# Shaping an antibody against a glycine cleavage H protein

Our target is the probable glycine cleavage system H protein from Natronomonas pharaonis.

Target sequence: MSFDVPADRRYLESHEWAQPDDDVVRVGITDFAQDELGDIVFVELPSVGDRIEHEAEFGVIESIKAVSDLYAPVSGEVVAVNDDLEDAPELVNDDPFGDGWLLEVEADGDDYESLLTADEYEAQIA

Starting antibody Fv, numbered sequentially along each chain: VH: QVELVQSGAEVKKPGESLKISCKGSGYTFKYFWVGWVRQAPGKGLEWMGIINVLFGTTRYSPSFQGQVTISADKSISTAYLQWSSLKASDTAMYYCARAYSWLVPNSLDYWGQGTLVTVSS VL: DIALTQPASVSGSPGQSITISCTGTSSDVRGTFVVSWYQQHPGKAPKLMIYENSKRPSGVSNRFSGSKSGNTASLTISGLQAEDEADYYCSSLIHSTRSLVFGGGTKLTVL

Predicted complex (target, then binder):
């Protein structure tokens, strides 16, 4: 009953992760979150060019049993969305930290430093 | 150990405002949604709405949208249900309840004792 | 959108098994019909008996079981006892509005 919690990224208390990569921050949900939701059937994401705001809703994730909000770990302009999720939303279950990523943003604040470290997040879900 | 304790019974007149409370203990309050359920005398259960305590996001039943306000103060582990102007038809028992899971707020696993609200002229 | 239909009442004798049905009128293409069951004794708060169609919370007797076939969920109570006399409600998520709905409730009488 342990969940993978990579140390190369930080976490929002609502179970989204943020991973910096050069000029952008990649966003997804955790292994814990995909396990709690069950089989993912649909993800509603903003469009490239839209803005998301730290701790505000940016999208919706639907499983066979639930409809949950997605909250932004960092503020910024959306520069990419994972188009594979239209046909293969189960990537979020299968590889939540890799191919199951949701979107990438150009972050325009210092929100990343306020996020939980992997150790802090792991303590939250213990 | 998980416990939800609601504020006491209220006797009010039509047109008056009211705010009732639901205080949680025995768990990390801000990590669970809190729902509100109405039960008119002799009637069944009605889901009114639910609040994401962490960020304050609310979902309302279409029947109650615009009729009540659901809010929470995570610093004191308390959720609220509020009317700006009560009607006689608001006479009912009101329950708060915790959702089973943050990510799946479909099931209400712990319930408060209820707050009876009586609105009569 | 989605309405949950329950019989108004059911009855049984001690030791018997009884089943309470909960029928939904529709479900979203992406989601399945997922039901919770609650027991309510007079003057008391409801108690969660079954979630996710068939799972029992800790402390709920295995005499209570849940199942689903299509858009009909069933709560089965085996070895019926006098204290099982109560109102029973099903509930389900409405995916399109992201809200919950309760069925009208079923009064169980133990004769």
């Amino acid at each position: 009953m342990s969940f993978d919690v990579p140390a190369d990224r930080r976490y929002l208390e609502s179970h989204e992760w943020a991973q910096p990569d050069d000029d952008v921050v990649r966003v997804g949900i955790t292994d814990f979150a995909q396990d709690e939701l069950g089989d993912i059937v649909f993800v509603e994401l903003p469009s490239v060019g839209d803005r998301i705001e730290h701790e505000a809703e940016f999208g919706v994730i639907e499983s066979i049993k639930a409809v949950s909000d997605l909250y932004a770990p960092v503020s910024g302009e959306v520069v990419a969305v994972n188009d594979d999720l239209e046909d293969a939303p189960e990537l979020v279950n299968d590889d939540p930290f890799g191919d199951g990523w949701l979107l990438e943003v150009e972050a325009d604040g210092d929100d990343y430093e306020s996020l939980l470290t992997a150790d802090e997040y792991e303590a939250q879900i213990a | 150990q998980v416990e939800l304790v609601q504020s006491g019974a209220e006797v009010k007149k039509p047109g008056e405002s009211l705010k009732i409370s639901c205080k949680g203990s025995g768990y990390t309050f801000k990590y669970f949604w809190v729902g509100w359920v109405r039960q008119a005398p002799g009637k069944g259960l009605e889901w009114m709405g639910i609040i994401n305590v962490l960020f304050g996001t609310t979902r309302y039943s279409p029947s109650f949208q615009g009729q009540v306000t659901i809010s929470a103060d995570k610093s004191i582990s308390t959720a609220y249900l509020q009317w700006s102007s009560l009607k006689a038809s608001d006479t009912a028992m009101y329950y708060c309840a915790r959702a089973y899971s943050w990510l799946v707020p479909n099931s209400l696993d712990y319930w408060g004792q209820g707050t009876l609200v009586t609105v009569s002229s | 959108d989605i309405a949950l239909t329950q019989p108004a009442s059911v009855s049984g004798s001690p030791g018997q098994s009884i089943t309470i049905s909960c029928t939904g009128t529709s479900s979203d293409v992406r989601g399945t019909f997922v039901v919770s069951w609650y027991q309510q004794h007079p003057g008391k708060a409801p108690k969660l008996m079954i979630y996710e169609n068939s799972k029992r919370p800790s402390g709920v007797s295995n005499r209570f079981s849940g199942s689903k076939s299509g858009n009909t969920a069933s709560l089965t109570i085996s070895g019926l006892q006098a204290e099982d006399e109560a109102d029973y409600y099903c509930s389900s998520l409405i995916h399109s509005t992201r809200s919950l709905v309760f069925g009208g409730g079923t009064k169980l009488t133990v004769l």

Every structure and every effect on binding here comes from computation, not from an experiment.

## Round 1

We begin with heavy F55Y, heavy W102Q and light L93Y. This variant's predicted grip on the target is tighter than before, so we carry all three mutations forward.

In CDR-H2, heavy Tyr55 still lies against the target's Ser14, Glu55 and Tyr71, giving up Leu12 but adding a hydrogen bond to Ser14. In CDR-H3, the tryptophan simply rests on target His15, whereas heavy Gln102 hydrogen-bonds to His15 and Gln124. In CDR-L3, light Tyr93 keeps target Ala66 and bonds to the Val67 backbone. These polar contacts may outweigh the backbone bonds lost by heavy Arg59 and Asn106, but we can't credit any single mutation.

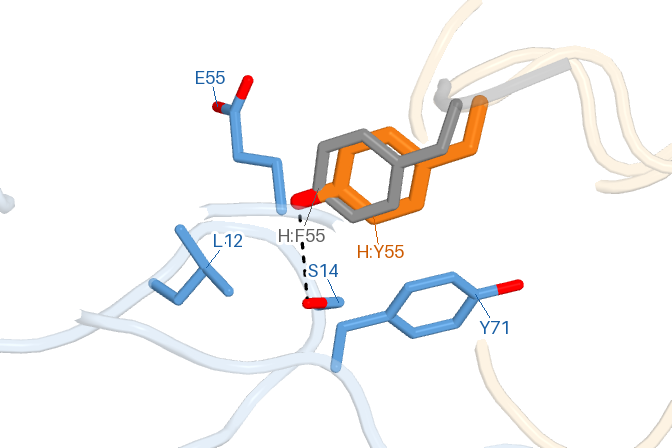
Heavy F55Y beside target Leu12, Ser14, Glu55 and Tyr71, with the old side chain gray, the new one orange and the target's residues blue. In every panel, a dashed line is a polar contact in that particular model; the text follows the consensus of the predictions, so the two can differ.

## Round 2

Predicted affinity following heavy W33H, heavy L103I and light G31K turns out slightly higher, making this the best design so far.

In CDR-L1, light Lys31 forms a salt bridge with target Glu62, something glycine cannot offer, although neighboring light Arg30 loses its packing against target Phe42 and Glu62. Heavy Ile103 occupies the same patch as the leucine, among target His15, Phe32, Ala33, Glu36 and Leu37, but drops a backbone hydrogen bond to Ser68. Heavy position 33 has no lasting contact either way. The new charge pair is a plausible source of the small gain.

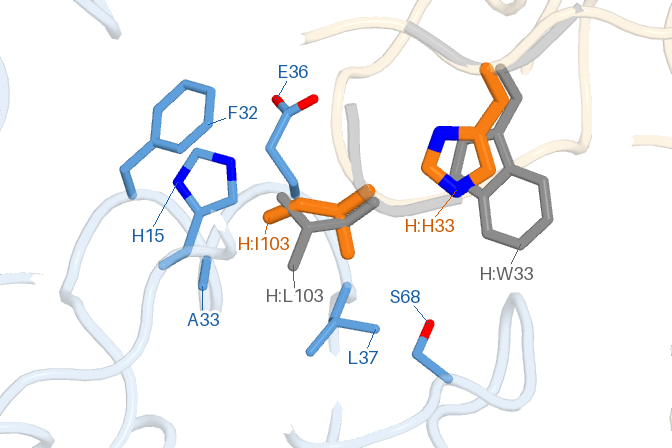
Heavy L103I and W33H, with target His15, Phe32, Ala33, Glu36, Leu37 and Ser68.

## Round 3

Following heavy Q102P, light H95R and light R98Q, the target is expected to be bound less well than by the best design so far, so we leave these behind.

Look at CDR-L3. Light Arg98 pairs with target Asp69 and bonds to the Val67 backbone, while neutral glutamine merely leans on Val67. Arginine at light 95 gains a salt bridge to target Glu62 but gives up histidine's packing against Lys65 and Ala66. Over in CDR-H3, proline trades the hydrogen bonds to target His15 and Gln124 for contact with Phe32. Any of these losses could contribute.

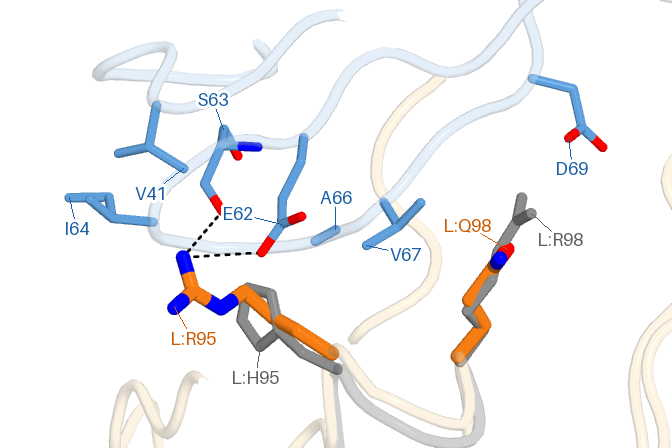
Light H95R and R98Q, with target Glu62, Ser63, Ala66, Val67 and Asp69.

## Round 4

Next come heavy Y31T, heavy S101K and light R98Y, and predicted binding worsens. We keep none of them.

In CDR-H1, the shorter threonine loses heavy Tyr31's hydrogen bond and packing with target Glu13. Lysine at heavy 101 touches target Glu36, but it loses serine's hydrogen bond there and brings a positive charge near target Lys65. Next door, heavy Gln102 lets go of target Gln124. Light Tyr98 still touches target Val67, but has neither arginine's backbone bond nor its salt bridge to Asp69. The cost may be spread across these sites.

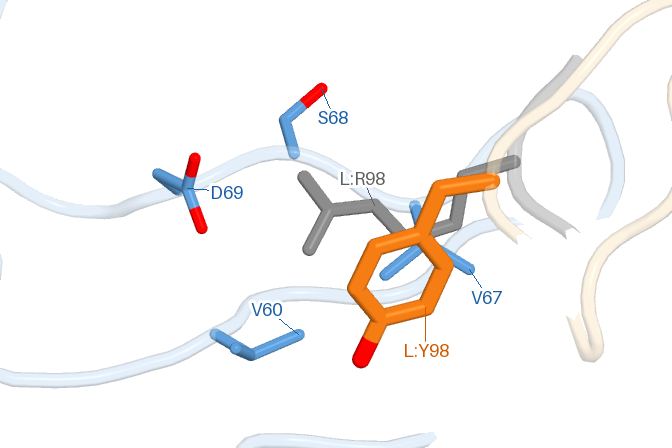
Light R98Y, with target Val60, Val67, Ser68 and Asp69.

## Round 5

With heavy Q102Y, heavy N106D and light Y93L, the modelled grip is about as tight as before, and the best design so far stays.

Heavy Tyr102 rests against target Ser14 and His15 without glutamine's hydrogen bonds. Heavy Asp106 loses asparagine's bond to the backbone of target Lys65 and, despite its charge, forms no salt bridge. Light Leu93 keeps target Ala66 but loses the Val67 backbone. New hydrogen bonds elsewhere, including heavy Tyr31 to target Gln124 and heavy Asn52 to target Tyr71, may compensate.

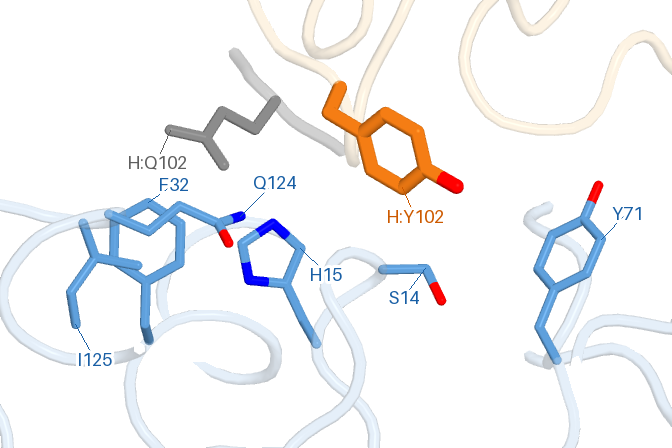
Heavy Q102Y, with target Ser14, His15, Phe32 and Gln124.

## Round 6

Computed affinity after light K31D, T32Y and Y93L turns out essentially unchanged, and we don't adopt them.

You might expect a penalty, since reversing the charge at light 31 removes the salt bridge to target Glu62. But light Arg30 regains contact with that glutamate, which perhaps softens the loss. Light Tyr32 sits against target Ile64 just as threonine does, and light Leu93 again keeps target Ala66 without bonding to Val67. In this company, the lysine's salt bridge looks dispensable.

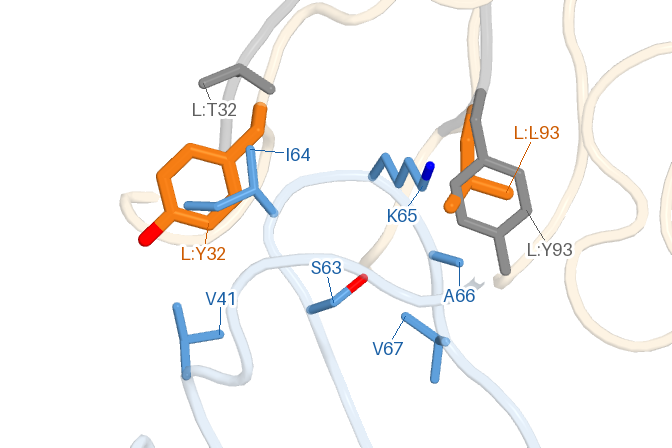
Light Y93L and T32Y, with target Val41, Ile64, Ala66 and Val67.

## Round 7

After heavy Y55L, heavy P105V and light H95L, the target is predicted to be held more weakly than by the best design so far. We set them aside.

Heavy Leu55 retains target Glu55 and Tyr71 but loses Ser14. Heavy Pro105 only grazes target Ala66, and valine makes no lasting contact, though removing a proline could loosen CDR-H3. Light Leu95 keeps target Glu62 and Val67 but loses Lys65, Ala66 and the hydrogen bond to the Ser63 backbone. Light Tyr93 disengages too, so a poorer fit of CDR-L3 is one reasonable reading.

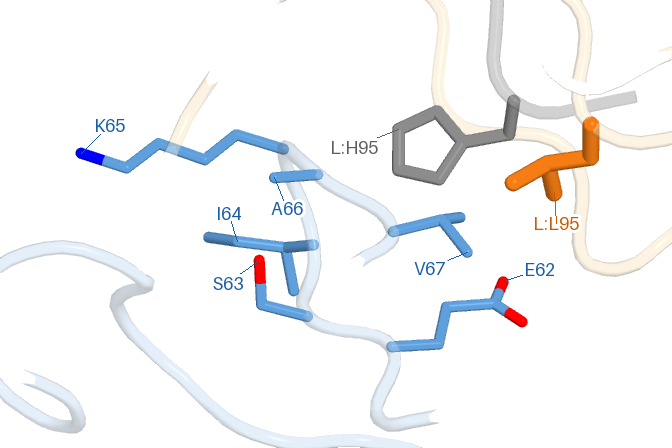
Light H95L, with the target stretch from Glu62 to Val67.

## Round 8

Now consider heavy Q102I with light Y93L and H95R: modelled binding worsens, and the best design so far stands.

Heavy Ile102 only brushes target His15, with none of glutamine's hydrogen bonds, and adjacent heavy Ser101 loses its bond to target Glu36. Light Leu93 gives up the target's Val67 backbone. Light Arg95 once more pairs with target Glu62 while leaving Lys65 and Ala66. Histidine's compact ring may suit this stretch better than a long charged chain, though the accompanying mutations cloud the comparison.

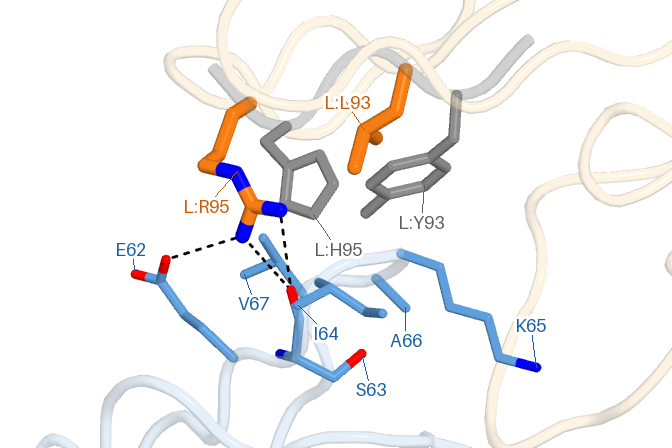
Light H95R and Y93L, with target Glu62, Ser63, Lys65, Ala66 and Val67.

## Round 9

The variant with light T32V, E52Q and R98D has a far looser predicted grip, and we discard it.

Light Val32 preserves the contact with target Ile64, so attention falls on the charges. In CDR-L2, neutralizing light Glu52 removes its salt bridge with target Lys65. Aspartate at light 98 loses the bridge to target Asp69 and scarcely reaches Val67, while light His95 also sheds much of its hold. Breaking these charge pairs, and offering an acid to an acidic part of the target, probably explains the large drop.

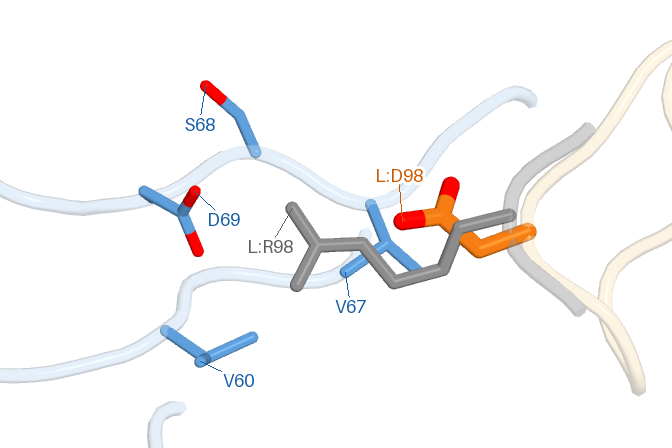
Light R98D, with target Val60, Val67, Ser68 and Asp69.

## Round 10

Following heavy Q102I, light R30G and light K31R, predicted affinity comes out lower, so nothing is carried forward.

Light Arg31 preserves the salt bridge to target Glu62 and adds contact with Phe42, while glycine at light 30 removes only a glancing touch on target Ile64. Heavy Ile102 again lacks the hydrogen bonds to target His15 and Gln124. The antibody also shifts on the target: heavy Thr57 loses target Tyr71, heavy Ser101 loses target Glu36, and heavy Val104 leaves target Leu37. That rearrangement may matter more than any one side chain.

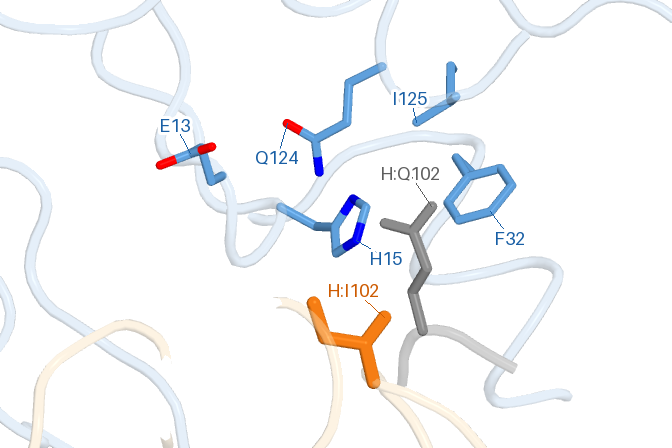
Heavy Q102I, with target Glu13, His15, Phe32 and Gln124.

## Round 11

With heavy Q102M, heavy I103V and light F33M, the target is expected to be bound about as well as by the best design so far, which we retain.

Heavy Met102 exchanges the hydrogen bonds to target His15 and Gln124 for nonpolar contact with Phe32, possibly a fair trade. Heavy Val103 loses target Ala33 but still reaches His15, Phe32, Glu36 and Leu37, suggesting that a smaller aliphatic side chain is enough. Light position 33 has no persistent contact before or after.

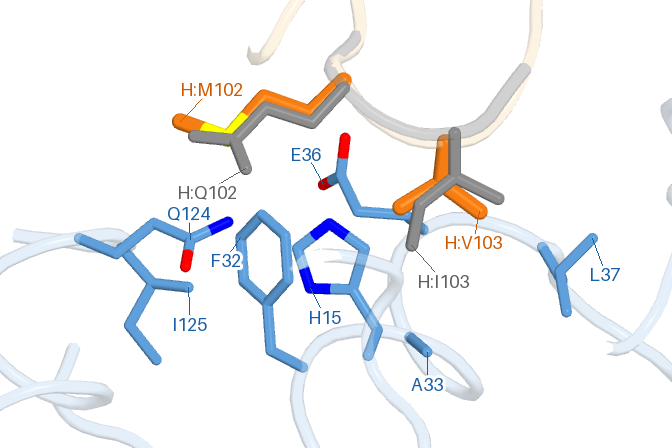
Heavy I103V and Q102M, with target His15, Phe32, Glu36, Leu37 and Gln124.

## Round 12

We turn to heavy Q102I, light N53D and light Y93L: computed binding holds about level, and our design stays as it is.

Heavy Ile102 and light Leu93 again forgo their predecessors' hydrogen bonds, and light position 53, in CDR-L2, stays off the target. Now recall round 8, which shares Q102I and Y93L but fares worse. Here light His95 is retained, and the bond from heavy Ser101 to target Glu36 survives. That points toward H95R as the earlier liability, provided N53D has little effect of its own.

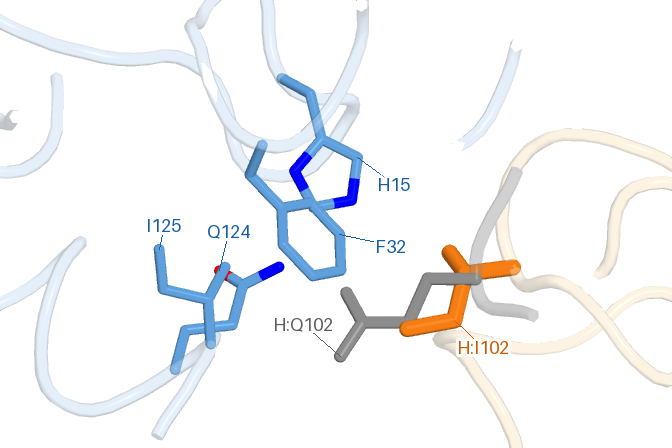
Heavy Q102I, with target His15, Phe32, Gln124 and Ile125.

## Round 13

The variant carrying heavy T57K, heavy I103V and light T32Y has a slightly tighter predicted grip, and it becomes the best design so far.

In CDR-H2, heavy Lys57 replaces threonine's hydrogen bond to target Tyr71 with salt bridges to the target's Glu57 and Asp69. Heavy Val103 covers the same patch as isoleucine, and light Tyr32 extends from target Ile64 to Val41. Both I103V and T32Y appear in earlier rounds with no net gain, so the lysine's match to this acidic surface is the likeliest contributor, though we never see it alone.

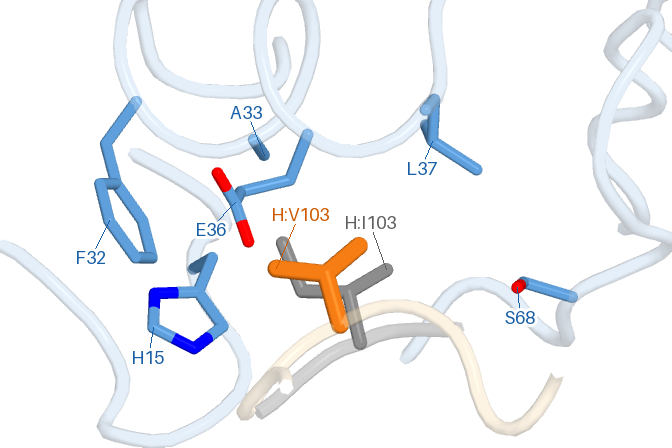
Heavy I103V, with target His15, Phe32, Ala33, Glu36 and Leu37.

## Round 14

Modelled affinity following heavy Y31L, L54N and N106W turns out slightly lower, so we stay with the round 13 design.

Heavy Leu31 still touches target Glu13 and Gln124 but lacks tyrosine's hydrogen bond. Heavy Asn54 supplies a bond to target Glu13, at the price of leucine's packing there and on Ser14. Heavy Trp106 reaches target Ala66 and Val67, where asparagine only skims Lys65. Meanwhile light Tyr93 and His95 lose contacts with that same Ala66 and Val67 segment, so the bulky ring may be displacing its own partners.

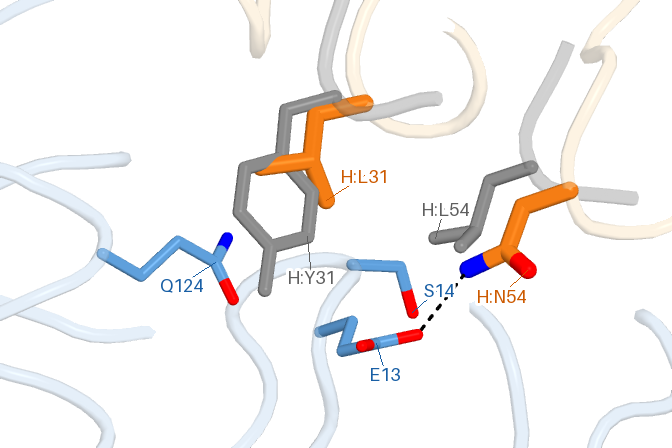
Heavy Y31L and L54N, with target Glu13, Ser14 and Gln124.

## Round 15

Following heavy Y31N, heavy Q102P and light Y93L, the target is predicted to be bound about as well as by the best design so far. We don't take them up.

Heavy Asn31 keeps target Gln124 but loses Glu13. Heavy Pro102 swaps glutamine's hydrogen bonds for contact with target Phe32, and light Leu93 loses the target's Val67 backbone. A new backbone bond from heavy Val103 to target Ser68 may help, but the contacts don't fully explain why these losses cost so little.

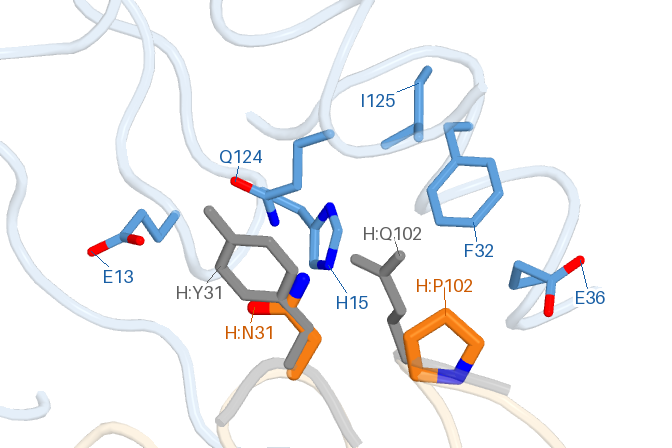
Heavy Q102P and Y31N, with target Glu13, His15, Phe32 and Gln124.

## What this target wants

The overall best is the round 13 design, predicted to bind far better than our starting antibody. It carries heavy W33H, F55Y, T57K, W102Q and L103V, with light G31K, T32Y and L93Y.

Final sequence: VH: QVELVQSGAEVKKPGESLKISCKGSGYTFKYFHVGWVRQAPGKGLEWMGIINVLYGKTRYSPSFQGQVTISADKSISTAYLQWSSLKASDTAMYYCARAYSQVVPNSLDYWGQGTLVTVSS VL: DIALTQPASVSGSPGQSITISCTGTSSDVRKYFVVSWYQQHPGKAPKLMIYENSKRPSGVSNRFSGSKSGNTASLTISGLQAEDEADYYCSSYIHSTRSLVFGGGTKLTVL

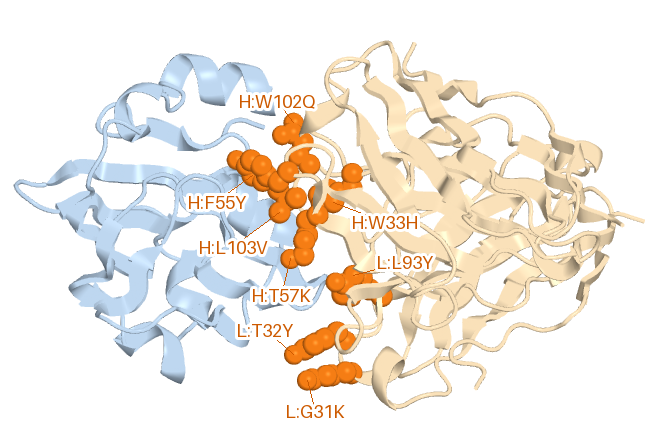
The final complex, with the target pale blue, the antibody pale orange and the side chains that differ from the start as orange spheres.

So what do the predictions favor? First, complementary charges: arginine at light 98 for target Asp69, glutamate at light 52 for target Lys65, and lysine at heavy 57 for target Glu57 and Asp69. They also favor histidine at light 95, fitting along the target from Glu62 to Val67 and bonding to its backbone. Every variant replacing light His95 or Arg98 has weaker predicted binding, though always alongside other mutations.

In the heavy chain, they favor an aliphatic side chain at 103 against the target's Phe32 to Leu37 patch, and serine at 101 bonding to target Glu36. Heavy Tyr31, Leu54 and Tyr55 cover the surface around target Glu13, Ser14 and Tyr71 with a mix of packing and hydrogen bonds. Heavy 102 and light 93 look more forgiving: glutamine and tyrosine hydrogen-bond there, yet several variants without them hold level.

Finally, the predictions argue against stripping the charge pairs at target Lys65 and Asp69, placing more positive charge near that lysine, or crowding CDR-L3 with a bulky residue at heavy 106.